Interviewer: The target is a DUF559 domain-containing protein from unclassified Bacteroides.

Target sequence: MNITEVNNNEYTHPAAERLWQMLKDRQVKDLFFFHHCRVGMYTLEFYCPAVYLAVELYNETDSSDIPDAEREEYLEDCYGIRIIRFGRQEVLDEPSHVQNEIVRQVEGRMFCEEEPKPHS

Starting minibinder: SLRMYIIKALEKFAEVEKTGKPITVKGIVFSLSEDGKDLVATFKGKTMLPMDFLVEIRKAVENNDEELLSALRELFN

Co-folded model of the target and the binder:
């Protein structure tokens, strides 16, 4: 599901495209992933609402590309969203590993049945 | 089943995204925003982005809000 592409940078990195091709069309446990999904004041690149799991990319060669703790805290506390991250090169070089890990994370959250704490 | 309400709502959003046409289910209107850039759901005059609507689903389940729950059950039809 592609809910609105917010394109402030006119270029999409090949790793992001490759990752979307892994997630689109309910390929992961028959669950929808959103692409460029607005959640409160933030946008998630890839998000599965059924299990409250977001997937993000980081640039391994950019030491300033680190998790934003305020953003992660907001998403966790207000929406119950957990973020997992993969390197851009990791996605390109080891796509099967990345896909298998995402499936494991989704499956784990499906069987946990504990609802995240959404904002109130 | 909160997860199943979420899944069914997402199916309606996906259908709107594919067709561009609004879908109404017992007072819930799934549609594109006026500028066409966002999917939205409208219930009782309140228009929400999809994630905010999913929060309203959770609240309805927790609070036994029959007005929204009765509409949500129609998603299974």

Designer: All structures and outcomes here are predictions, with no measurements behind them.

Interviewer: Binder residue P50, in helix 2, rests against target F34. Would P50M leave binding unaffected?

Designer: No, predicted binding rises, making this the reference. M50 keeps that contact, and the binder shifts so its F13 and L39 also reach F34, while its D38 meets target R38. Flexible methionine may let it settle better around the aromatic ring.

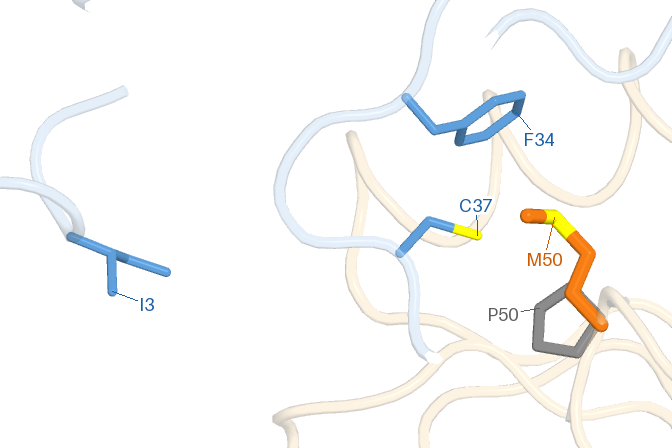
P50M beside target I3, F34 and C37, with the old side chain gray, the new orange and target residues blue. Dashes in these pictures mark polar contacts in a single prediction; the description keeps to bonds found in a majority of the models.

Interviewer: R3, in helix 1, lies against target M110 and hydrogen-bonds to the backbone of R109 and M110. What happens with R3T?

Designer: Modelled binding weakens. Threonine bonds to target E115 instead, probably lacking the reach for those backbone groups.

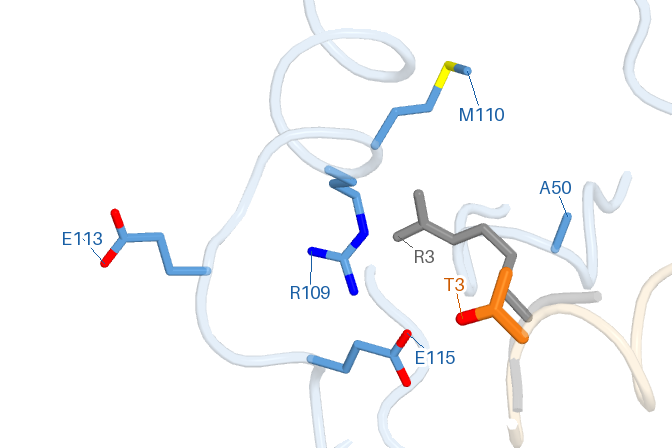
R3T with target R109, M110 and E115.

Interviewer: V55, in helix 2, touches target Y79. Does V55P weaken binding?

Designer: Yes, in the prediction. Proline makes no lasting target contact, and binder R3 loses its bond to target M110. Proline likely distorts the helix.

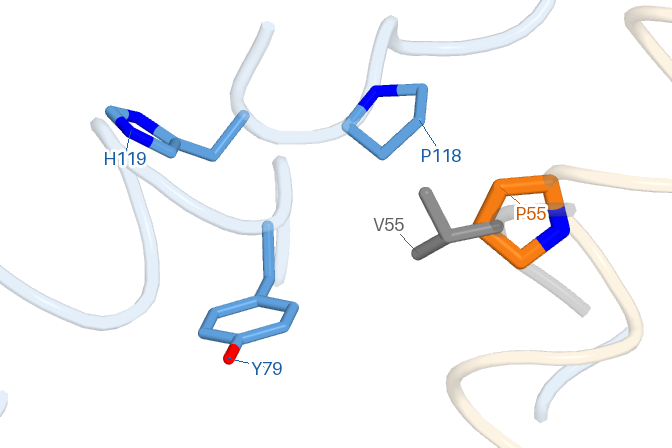
V55P near target Y79.

Interviewer: L49, in strand 4, leans on target R38. Your verdict on L49G?

Designer: Unfavourable; computed binding falls. That contact disappears and the binder moves, rearranging helix 1's contacts. Glycine's flexibility may loosen the strand.

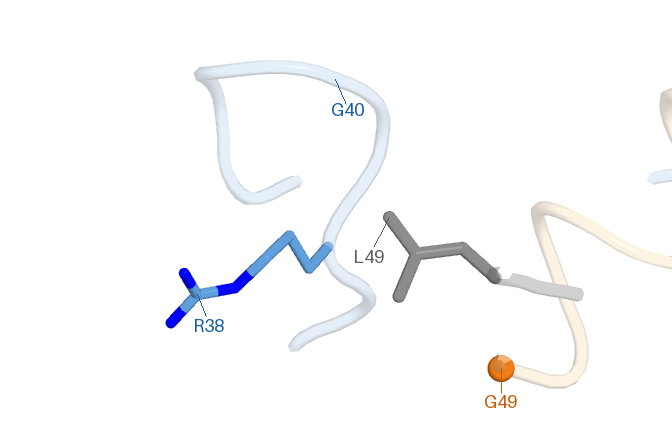
L49G near target R38 and G40.

Interviewer: E11, in helix 1, contacts target F32. Claim: E11L binds better than the reference. Agree?

Designer: Disagree; it is predicted to bind worse. Leucine still touches F32, so the contacts leave the drop unexplained.

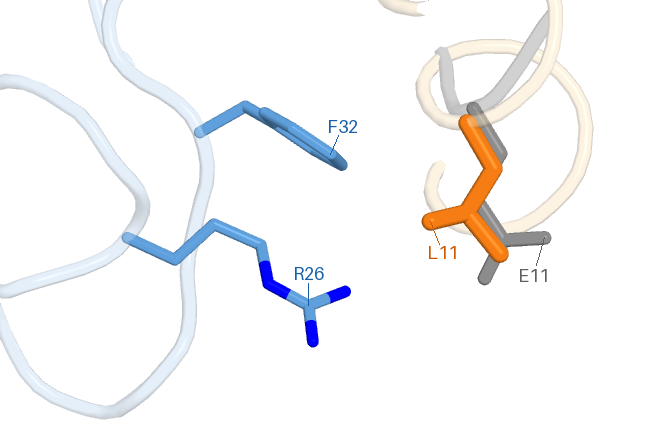
E11L with target R26 and F32.

Interviewer: I6, in the same helix, only grazes target P49, A50 and Y52. Is I6A beneficial, detrimental or neutral?

Designer: Detrimental, as modelled. Alanine holds no contact, the binder shifts, and its R3 loses the bond to target R109. Isoleucine's bulk may help seat the helix.

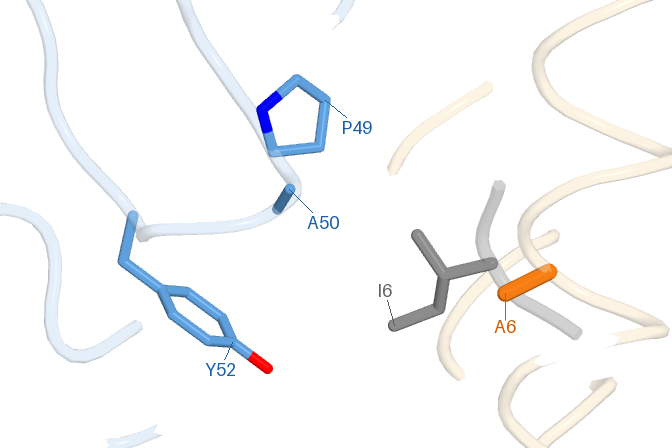
I6A near target P49, A50 and Y52.

Interviewer: D52, in helix 2, hydrogen-bonds to target Y79. Would D52I leave binding unchanged?

Designer: No, predicted binding drops sharply. Isoleucine touches the tyrosine but cannot hydrogen-bond to it, suggesting this spot favors a polar side chain.

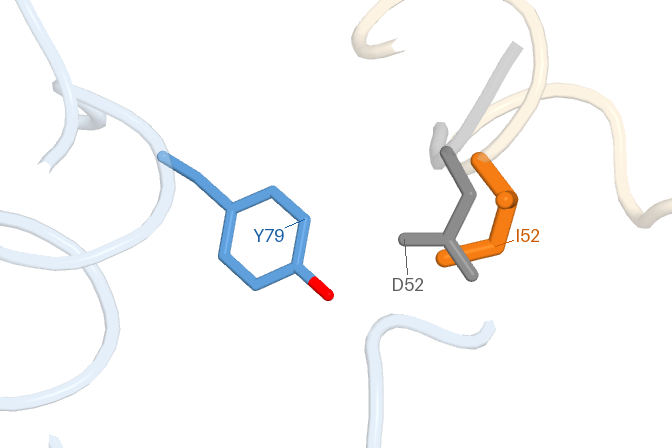
D52I beside target Y79.

Interviewer: Loop residue D38 forms a salt bridge with target R38. What if we go with D38L?

Designer: Binding is expected to weaken. Leucine finds no steady partner, and losing the charge pair is the likely cost.

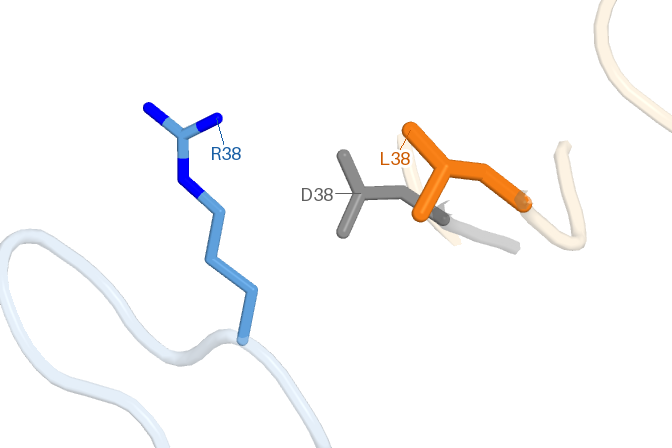
D38L near target R38.

Interviewer: E17, in helix 1, just brushes target F34. Does E17K weaken binding?

Designer: No, computed binding looks unaffected, so the reference stays. Lysine bonds to the backbone of target H35, but a bond at the interface's edge may add little over one to water.

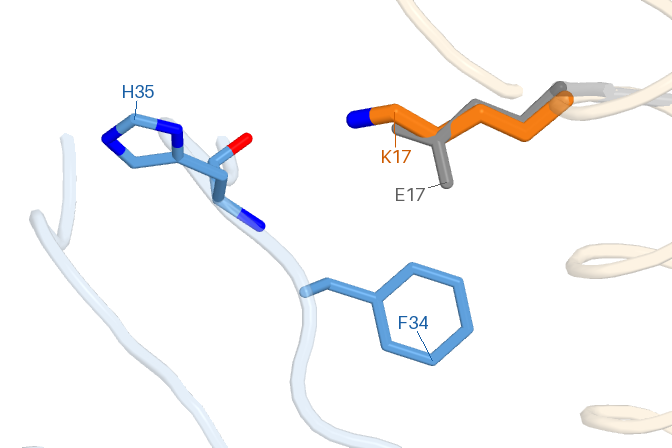
E17K with target F34 and H35.

Interviewer: L39, in strand 3, sits against target F34. How do you judge L39M?

Designer: Neutral; predicted binding is flat, and leucine stays. Methionine keeps the contact, plausibly because it is similarly sized and nonpolar.

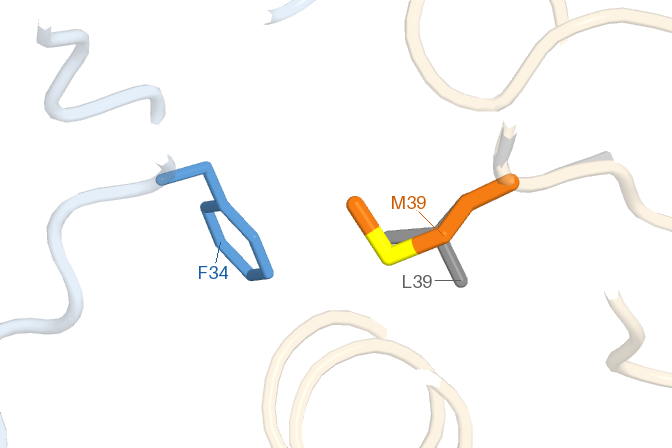
L39M beside target F34.

Interviewer: M51, in helix 2, nestles against target C37, V39 and Y47. Claim: M51Q is the better binder. Agree or disagree?

Designer: Agree, by a large predicted margin, and it becomes the reference. Glutamine touches target V39, Y47 and Y79 and hydrogen-bonds to Y47. Its amide probably satisfies the tyrosine in a way methionine cannot, outweighing contacts lost elsewhere, including binder R3's bond to target R109.

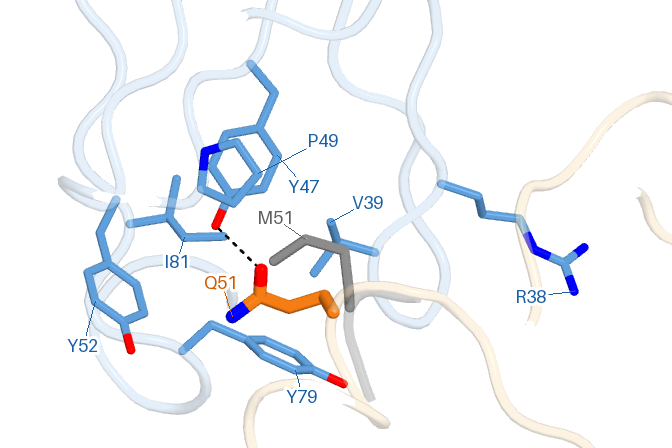
M51Q among target V39, Y47, Y79 and I81.

Interviewer: Given Q51's contacts with target V39, Y47 and Y79, which label fits Q51N: beneficial, detrimental or neutral?

Designer: Detrimental, in the model. Asparagine keeps V39 and the Y47 bond but loses Y79, and binder D38 packs less against target R38. Being a carbon shorter, it likely fills the site less well.

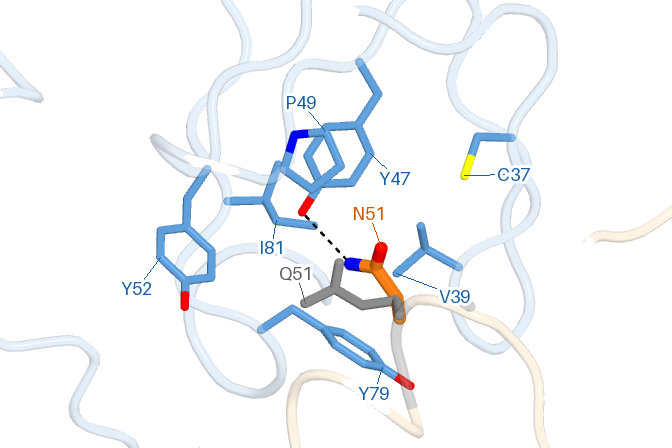
Q51N among target V39, Y47 and Y79.

Interviewer: L10, in helix 1, contacts target F34, P49 and A50. Is binding indifferent to L10S?

Designer: No, it is predicted to rise, and this is the new reference. Serine touches target F32 and F34. Binder R3 gains a bond to target A50's backbone, while binder I6 and I7 meet target P49 and L31, respectively. A smaller residue may let the helix sit closer.

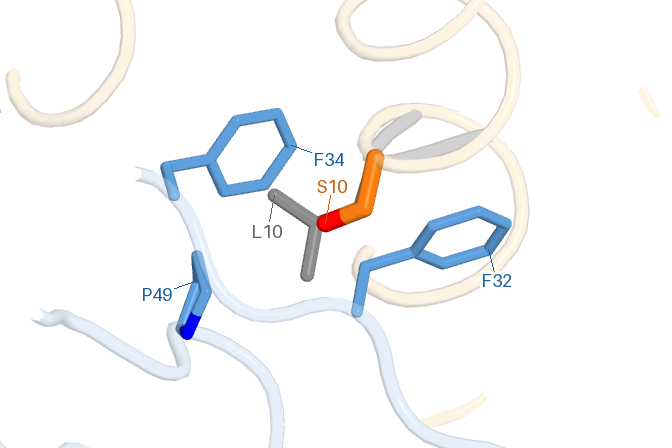
L10S with target F32, F34 and P49, the old binder overlaid on the new pose.

Interviewer: L49 still rests on target R38. What happens with L49S?

Designer: Little; modelled binding is roughly unchanged, so leucine remains. Serine scarcely reaches R38, and binder R3 loses its salt bridge to target E113. Glycine's earlier penalty may therefore reflect flexibility more than lost contact, though the reference has changed since.

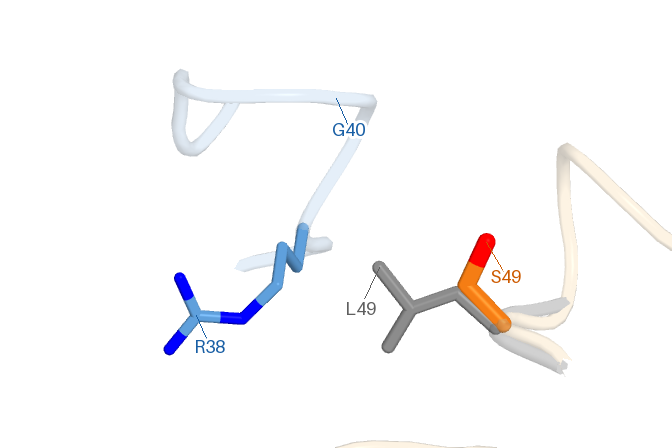
L49S near target R38 and G40.

Interviewer: F13, in helix 1, lies against target F34. Does F13Y weaken binding?

Designer: No, predicted binding holds level, and the reference stands. Tyrosine keeps the contact, although binder A14 loses its own with F34. The shared aromatic ring presumably does the same job.

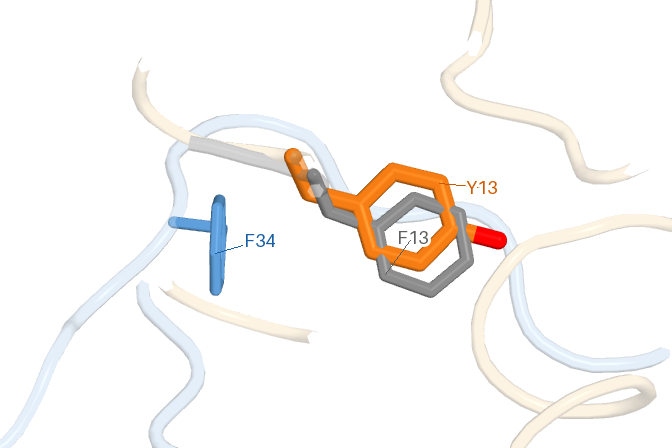
F13Y beside target F34.

Interviewer: V55 still touches target Y79. What is your verdict on V55I?

Designer: Neutral; computed binding is flat, and valine stays. Isoleucine, similarly branched, keeps the contact. Binder D52's bond to Y79 disappears without evident cost, so that bond alone may not explain the D52I result.

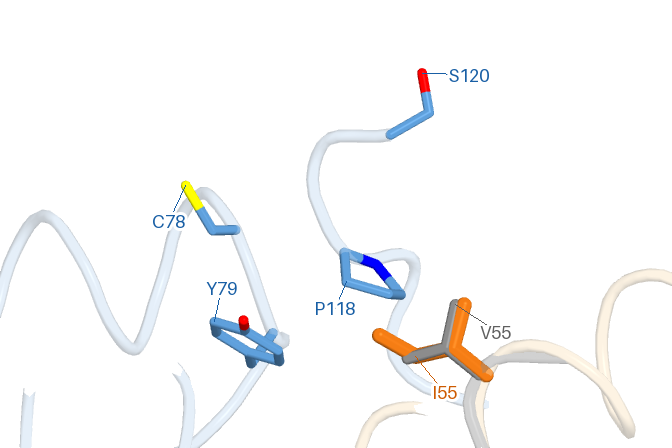
V55I near target C78 and Y79.

Interviewer: Which design comes out best?

Designer: L10S+P50M+M51Q, which has a confidently modelled interface and is predicted to bind far better than the start.

Final sequence: SLRMYIIKASEKFAEVEKTGKPITVKGIVFSLSEDGKDLVATFKGKTMLMQDFLVEIRKAVENNDEELLSALRELFN

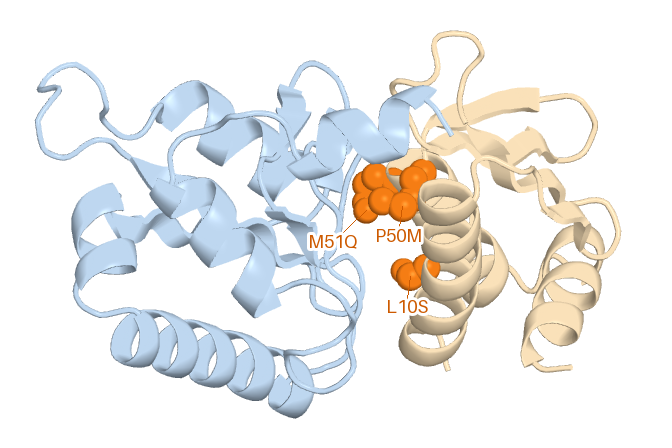
The final complex, target pale blue and binder pale orange, with the L10S, P50M and M51Q side chains as orange spheres.

Interviewer: What does this target want from a binder?

Designer: The predictions favor nonpolar cover for target F34, from binder M50, F13 and L39, with conservative swaps tolerated at 13 and 39. Beside the target's tyrosines, they favor glutamine at binder position 51, long enough to bond to Y47 and touch Y79, aspartate at 52, and valine or isoleucine at 55.

In helix 1, they favor arginine at 3 to reach the target backbone and E113, isoleucine's bulk at 6, and a small serine at 10. Binder D38 supplies the opposite charge to target R38.

They argue against shortening binder residues 3, 6 or 51, placing glycine at 49 or proline at 55, and replacing the acids at 11, 38 or especially 52 with greasy side chains.